User: A tryptophan sits in a loop at the site of interest on this target, a bacterial SH3 domain-containing protein.

The target sequence is: MKFIAIRQHRSEFPNPITFQKGTYLNIGEKYLGENNWDHWFFCTVEGQSGGWVPEQIIDRVDENSGYALENYTAKELEVNAGDELKVDQSLNGWMWCTRIQDGESGWVPENLLVQKLK

The starting minibinder is: MKMTKEQLEEARRLAFEYLKEVGIEDVEIDFEGLNLENAAKEQDVNVEAVEKNGYLGGVTIDLDDVIVNMLFALDEDGEVELAAMAYPKRR

The predicted pose of the binder on its target:
Amino acid sequence: MKFIAIRQHRSEFPNPITFQKGTYLNIGEKYLGENNWDHWFFCTVEGQSGGWVPEQIIDRVDENSGYALENYTAKELEVNAGDELKVDQSLNGWMWCTRIQDGESGWVPENLLVQKLK
Amino acid sequence: MKMTKEQLEEARRLAFEYLKEVGIEDVEIDFEGLNLENAAKEQDVNVEAVEKNGYLGGVTIDLDDVIVNMLFALDEDGEVELAAMAYPKRR
Repeated sequence: MKFIAIRQHRSEFPNPITFQKGTYLNIGEKYLGENNWDHWFFCTVEGQSGGWVPEQIIDRVDENSGYALENYTAKELEVNAGDELKVDQSLNGWMWCTRIQDGESGWVPENLLVQKLK
Repeated sequence: MKMTKEQLEEARRLAFEYLKEVGIEDVEIDFEGLNLENAAKEQDVNVEAVEKNGYLGGVTIDLDDVIVNMLFALDEDGEVELAAMAYPKRR
């Protein structure tokens, strides 16, 4: 499914949290910002500085711990206005996109995207 | 690249047709902002040029309960096309 970015997106996380299914997660705070980004939790894994993880991929054991249900990366795709993207999934206000021009993939806020009507 | 007056009028028609379909009224949009180098913002409406992959410019309407994004392009015959989405806000 093809979408277009209407403005730029830049990442502030140079080392996105990345893990495989079954990885033990330390689960921290829930995202409480103003955007439609509900159901994200800040998690850490051994050897990494942490990042935001969608609740859907967390098998929570208790308040602060759980296991990954799937392979996951918090990598964001940096886009410019007019970039054309293929969207593969949508979670909690973000879309996993692949830029058509170069094949790079990552998360993009859904509120930066539009789709052709006809 | 700049749109002609005729193309801007068509962009306006397409934009308000979409806004009506998604239930948004009483919004003022300065479509001449699509031809400016700098972004134009008035109240909850942002208009800016986009010059990549044949797209010309976009309009973002950021209201209390919804965000609407609209992006304009010209096809091979010079006709205006619209790409748009409306995103409800959660409270």

How do they meet?

Reply: Every structure and outcome here is a computed prediction, with no experimental measurement behind it. The binder's third strand pairs with the target's backbone at Q115, while nearby side chains cover target I4, I6, V114 and L117. Each variant is made from and compared with the incumbent, the best design so far.

User: What does L82Y do?

Reply: It underperforms the starting design in silico. The third-strand leucine rests against target L117, which tyrosine only grazes. The larger ring may fit poorly here.

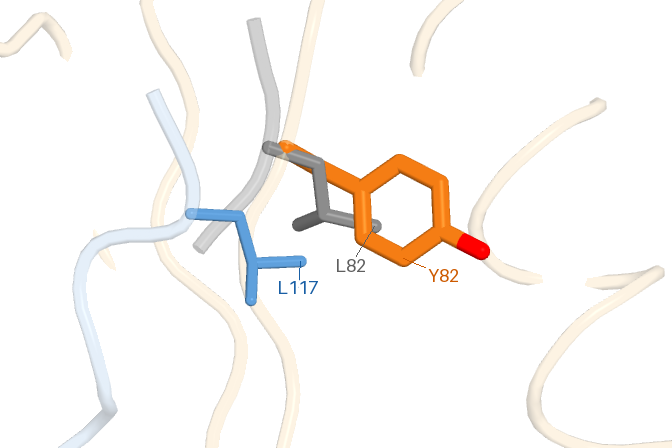
L82Y beside target L117, with the old side chain gray, the new one orange and target residues blue. Each close-up shows one of several predicted models, with close polar atoms joined by dashes; some don't hold up in repeat predictions, and the text doesn't count them.

User: And G58I?

Reply: The variant ties with the incumbent and is not kept. In the first strand, isoleucine reaches target I6 where glycine has no stable contact. Backbone pairing grows too, but hydrogen bonds to target R7 and N111 disappear, possibly cancelling the gains.

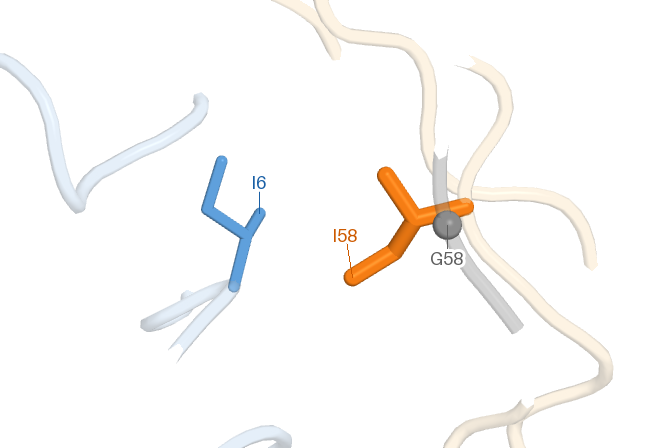
G58I with target I6.

User: What about P88K?

Reply: This underperforms in silico. The third-strand proline's backbone hydrogen-bonds to target N36, whereas the lysine variant cannot be placed reliably. Proline's rigidity may help hold this stretch in shape.

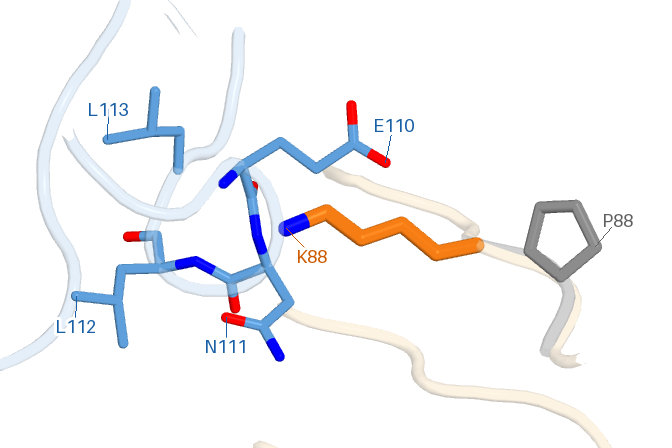
P88K laid onto the earlier pose, with target E110, N111, L112 and L113.

User: How does E81I/Y87F fare?

Reply: It underperforms heavily in silico, with no dependable pose. Both positions lie in the third strand, where E81 has no lasting contact and Y87 hydrogen-bonds to the backbone of target E110 and L113. Phenylalanine lacks the necessary hydroxyl, a plausible cause, though the pair does not isolate it.

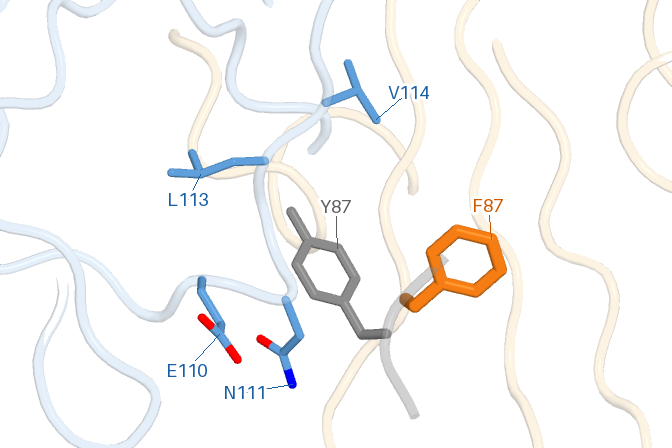
Y87F laid onto the earlier pose, with target E110, N111, L113 and V114.

User: What happens with N69D/A84M?

Reply: In silico it underperforms by a wide margin, and its placement is uncertain. Second-strand N69 touches target I6 and V114 and hydrogen-bonds to the backbone of target N111, while third-strand A84 pairs with target Q115. A charge beside nonpolar residues, extra bulk at the paired strand, or both could be responsible.

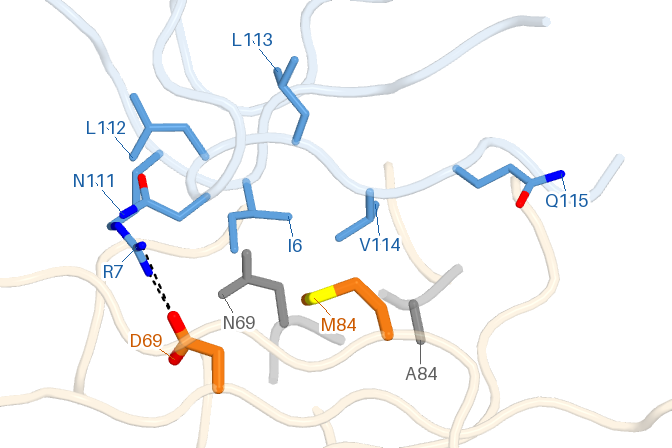
N69D/A84M with target I6, R7 and N111 through Q115.

User: And M70F/A84F?

Reply: This variant also greatly underperforms in silico. Second-strand M70 only brushes target V114, while A84 lies against target L117 besides pairing with Q115. With two phenylalanines no trustworthy pose emerges, perhaps because of crowding by either ring.

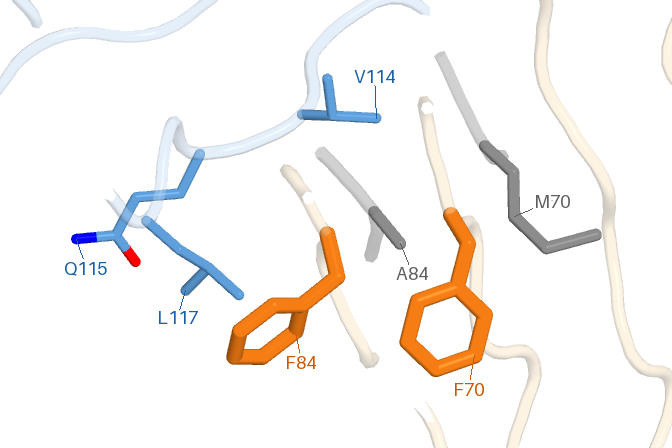
M70F/A84F with target V114, Q115 and L117.

User: What does L71K do?

Reply: It underperforms severely in silico. The second-strand leucine covers target I4 and V114, and the lysine variant finds no convincing placement. Burying a charge against that hydrophobic patch is probably costly.

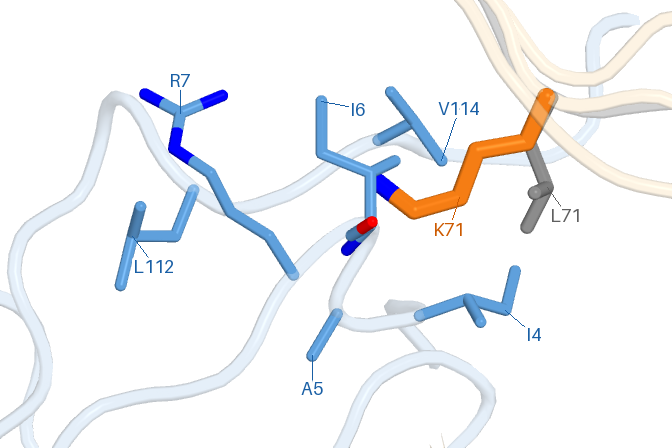
L71K laid onto the earlier pose, with target I4 through R7, L112 and V114.

User: How about A83Q?

Reply: Glutamine underperforms alanine in silico. The small third-strand methyl group fits against target V114 and K116. A longer, polar side chain may lack room, although the variant's pose is too uncertain to show this.

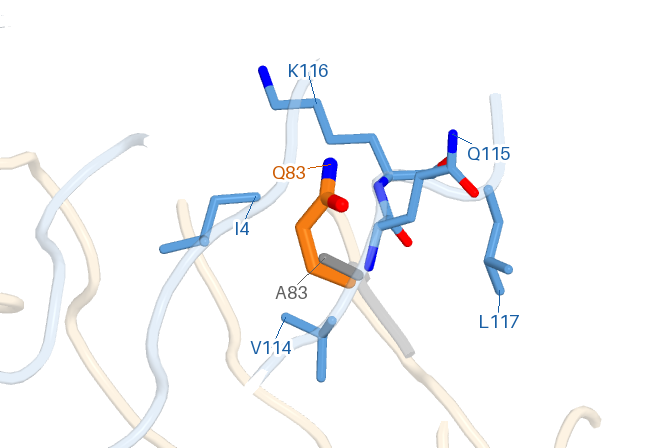
A83Q laid onto the earlier pose, with target I4 and V114 through L117.

User: And A73Y?

Reply: It outperforms the starting design in silico and becomes the incumbent. Alanine at this second-strand position has no consistent target contact, but tyrosine reaches target I4 and K116, plausibly covering more nonpolar surface. The binder shifts, bringing its R90 to target N35 and breaking the salt bridge between its K52 and target D83.

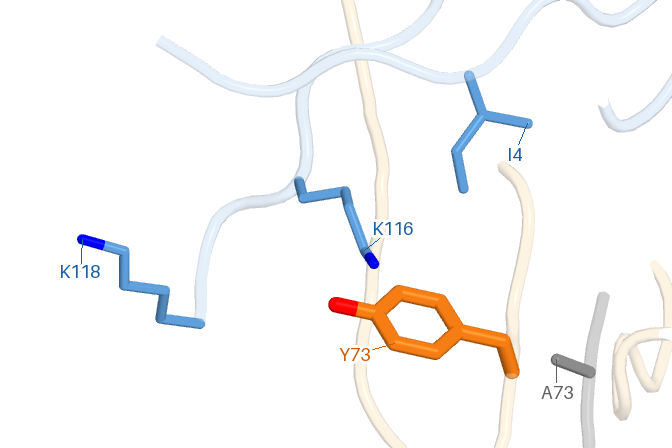
A73Y with target I4, K116 and K118.

User: What comes of V50A?

Reply: The variant outperforms the incumbent in silico, so V50A joins A73Y. Either side chain in the third helix merely skims target A81, so the benefit is probably indirect. Binder D44 gains a backbone hydrogen bond with target Q8, A49 meets target N80, and N53 bonds to target D83, while some packing elsewhere is lost. The smaller residue may let the helix settle differently.

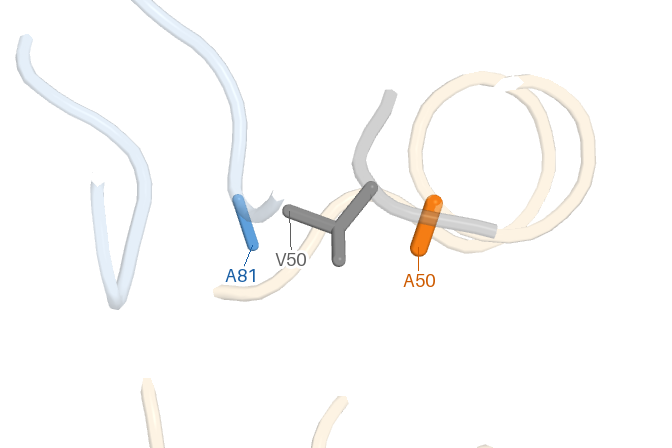
V50A with target A81, the old binder laid onto the new pose.

User: How does Y55V/G58I do?

Reply: It outperforms in silico, and both edits carry forward. Loop residue Y55 leans on target A81, whereas valine lightly touches A81 and G82. Binder I58 adds hydrophobic contact with target I6, and binder D44 gains another hydrogen bond to target Q8 while leaving R7. G58I alone is neutral in the starting design, so the gain could reflect Y55V, the combination or the changed background.

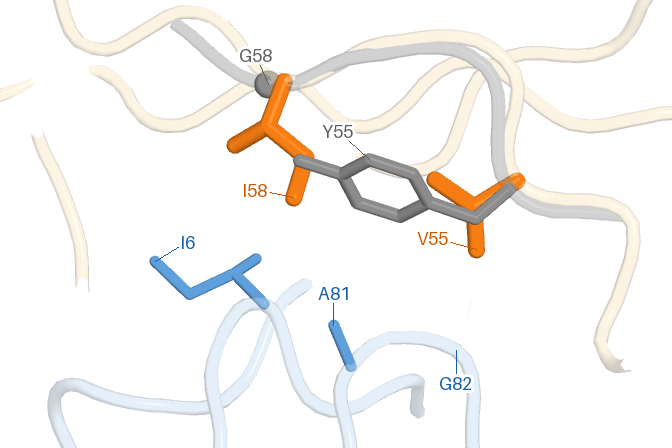
Y55V/G58I with target I6, A81 and G82.

User: What about M70F/E81Q?

Reply: It draws level with the incumbent, which stays. Neither residue at binder position 70 engages the target, and glutamine loosens the contact E81 now makes with target K118. Tolerance of M70F here casts suspicion on A84F in the earlier pair, though the backgrounds differ.

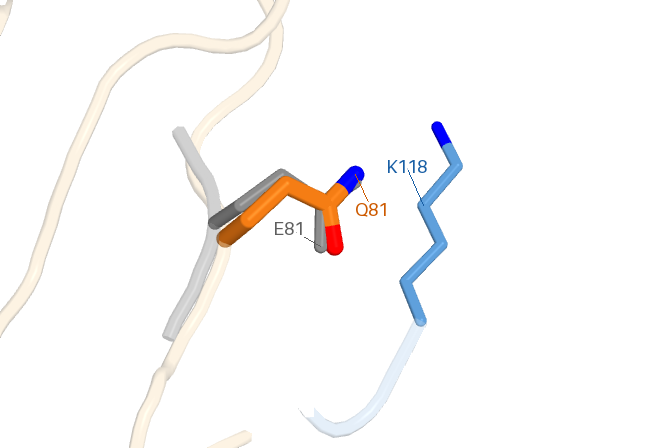
E81Q with target K118.

User: And Y18L?

Reply: The prediction is essentially unchanged, and Y18 remains. Both tyrosine and leucine reach target L117 from the first helix, suggesting that this contact needs no aromatic ring.

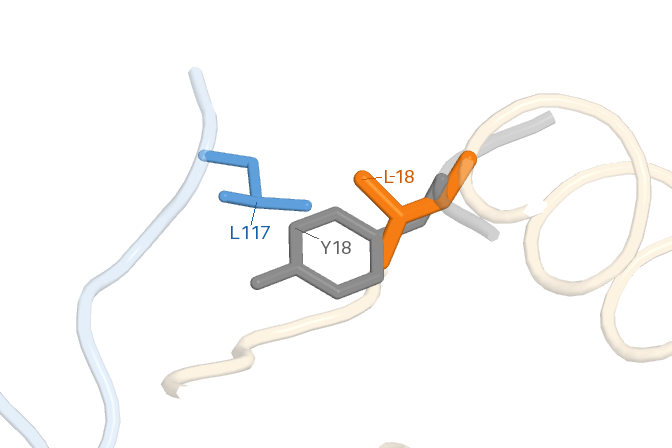
Y18L with target L117.

User: What does D44P do?

Reply: It matches the incumbent in silico without replacing it. Proline in this loop gives up aspartate's side-chain hydrogen bond to target Q8, keeps the backbone one and adds contact with target R7. The backbone bond may matter more than the side chain.

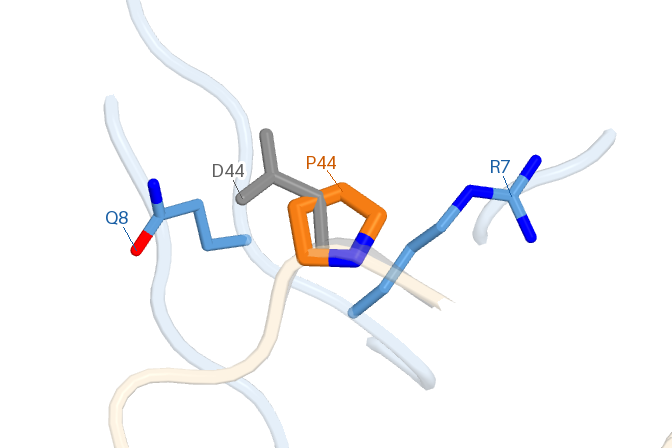
D44P with target R7 and Q8.

User: How about R90I?

Reply: The two designs come out about even, so R90 stays. Arginine in the terminal loop lies against target W37, while isoleucine only grazes target N35 and N36. The tryptophan contact appears dispensable.

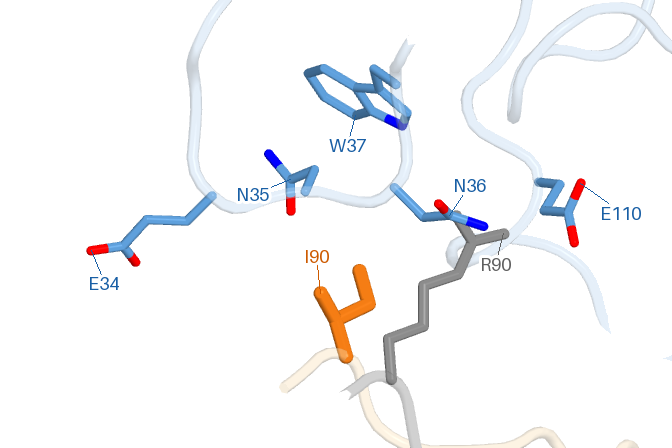
R90I with target E34 through W37 and E110.

User: What happens with V55N/R90Y?

Reply: The pair underperforms in silico. Binder position 55 loses its light touch on target A81 and G82, and position 90 leaves target W37. The pose shifts, adding contacts with target N111, V114 and K116 but separating binder D44 from target Q8. That separation may explain the result, though neither edit can be singled out.

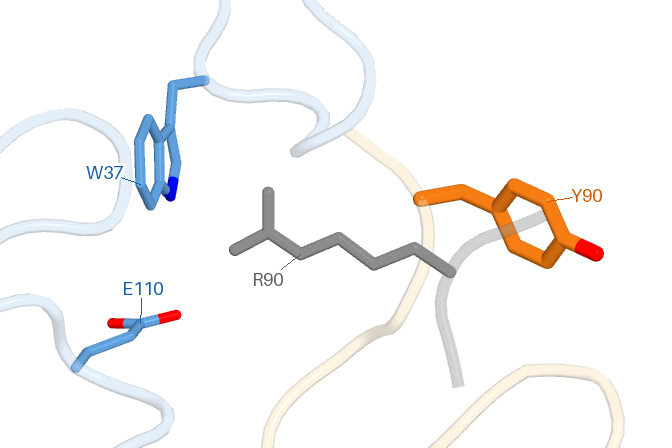
R90Y with target W37 and E110.

User: And E81D?

Reply: It performs on a par with the incumbent and is not adopted. The shorter acidic side chain still reaches target K118, preserving both contact and charge.

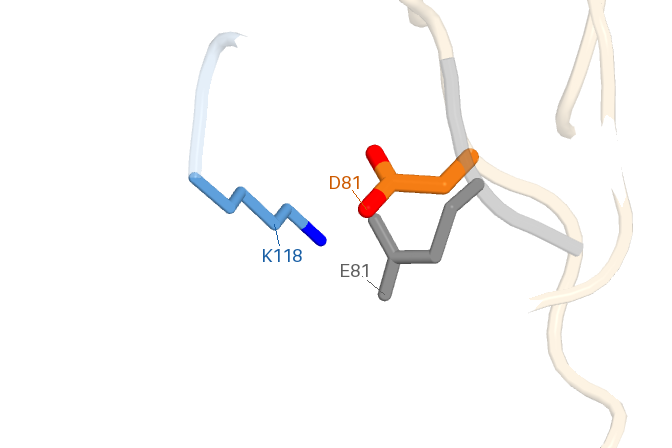
E81D with target K118.

User: What does N69V do?

Reply: It makes no appreciable difference in silico, so N69 remains. Valine keeps the contact with target I6 and adds target V114, and binder L82 gains a backbone bond with target L117. The contacts do not explain why these additions bring no advantage.

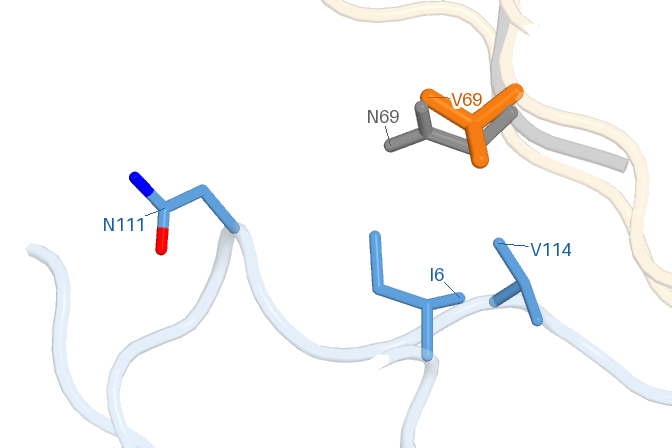
N69V with target I6, N111 and V114.

User: How does D44E/L82V fare?

Reply: It ties in silico, and the incumbent stands. Glutamate keeps the backbone bond and packing with target Q8 but loses the side-chain bond, while valine retains only faint contact with target L117. This suggests that L82Y suffers from its bulk more than from loosening that contact.

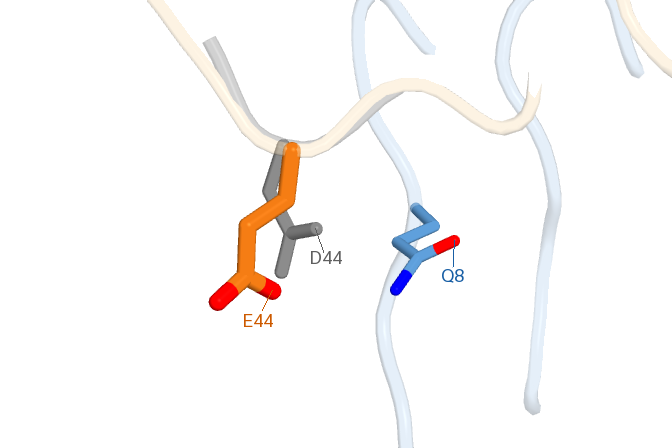
D44E with target Q8.

User: Which design is best overall?

Reply: The one carrying V50A/Y55V/G58I/A73Y, which far outperforms the start in silico and has a confidently predicted interface.

Its sequence is: MKMTKEQLEEARRLAFEYLKEVGIEDVEIDFEGLNLENAAKEQDVNVEAAEKNGVLGIVTIDLDDVIVNMLFYLDEDGEVELAAMAYPKRR

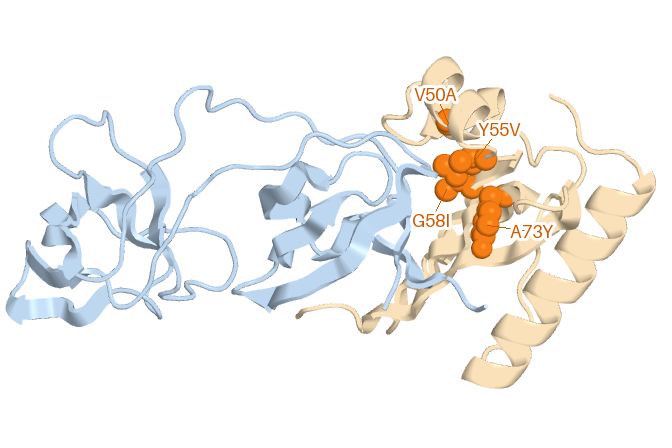
The whole final complex, with the target pale blue, the binder pale orange and side chains that differ from the start as orange spheres.

User: What does this target want from a binder?

Reply: The predictions favor a paired strand flanked by hydrophobic side chains. Binder A84 pairs with target Q115, while binder I58, L71, Y73, A83 and M85 cover the patch formed by target F3, I4, I6 and V114. An aromatic ring suits position 73, leucine suits 71, and alanine suits 83 and probably 84. Tyrosine at 87 offers a hydroxyl to the target's backbone, with proline favored over lysine at 88. A small residue at 50 accompanies backbone bonding between binder position 44 and target Q8. Binder positions 18, 44, 69, 81 and 90 each tolerate some substitution.

The predictions argue against a charge at 71, a long polar side chain at 83 and a bulky ring at 82. Less certainly, because the evidence comes from paired edits, they also disfavor an acid at 69, bulk at 84 and removal of the hydroxyl at 87.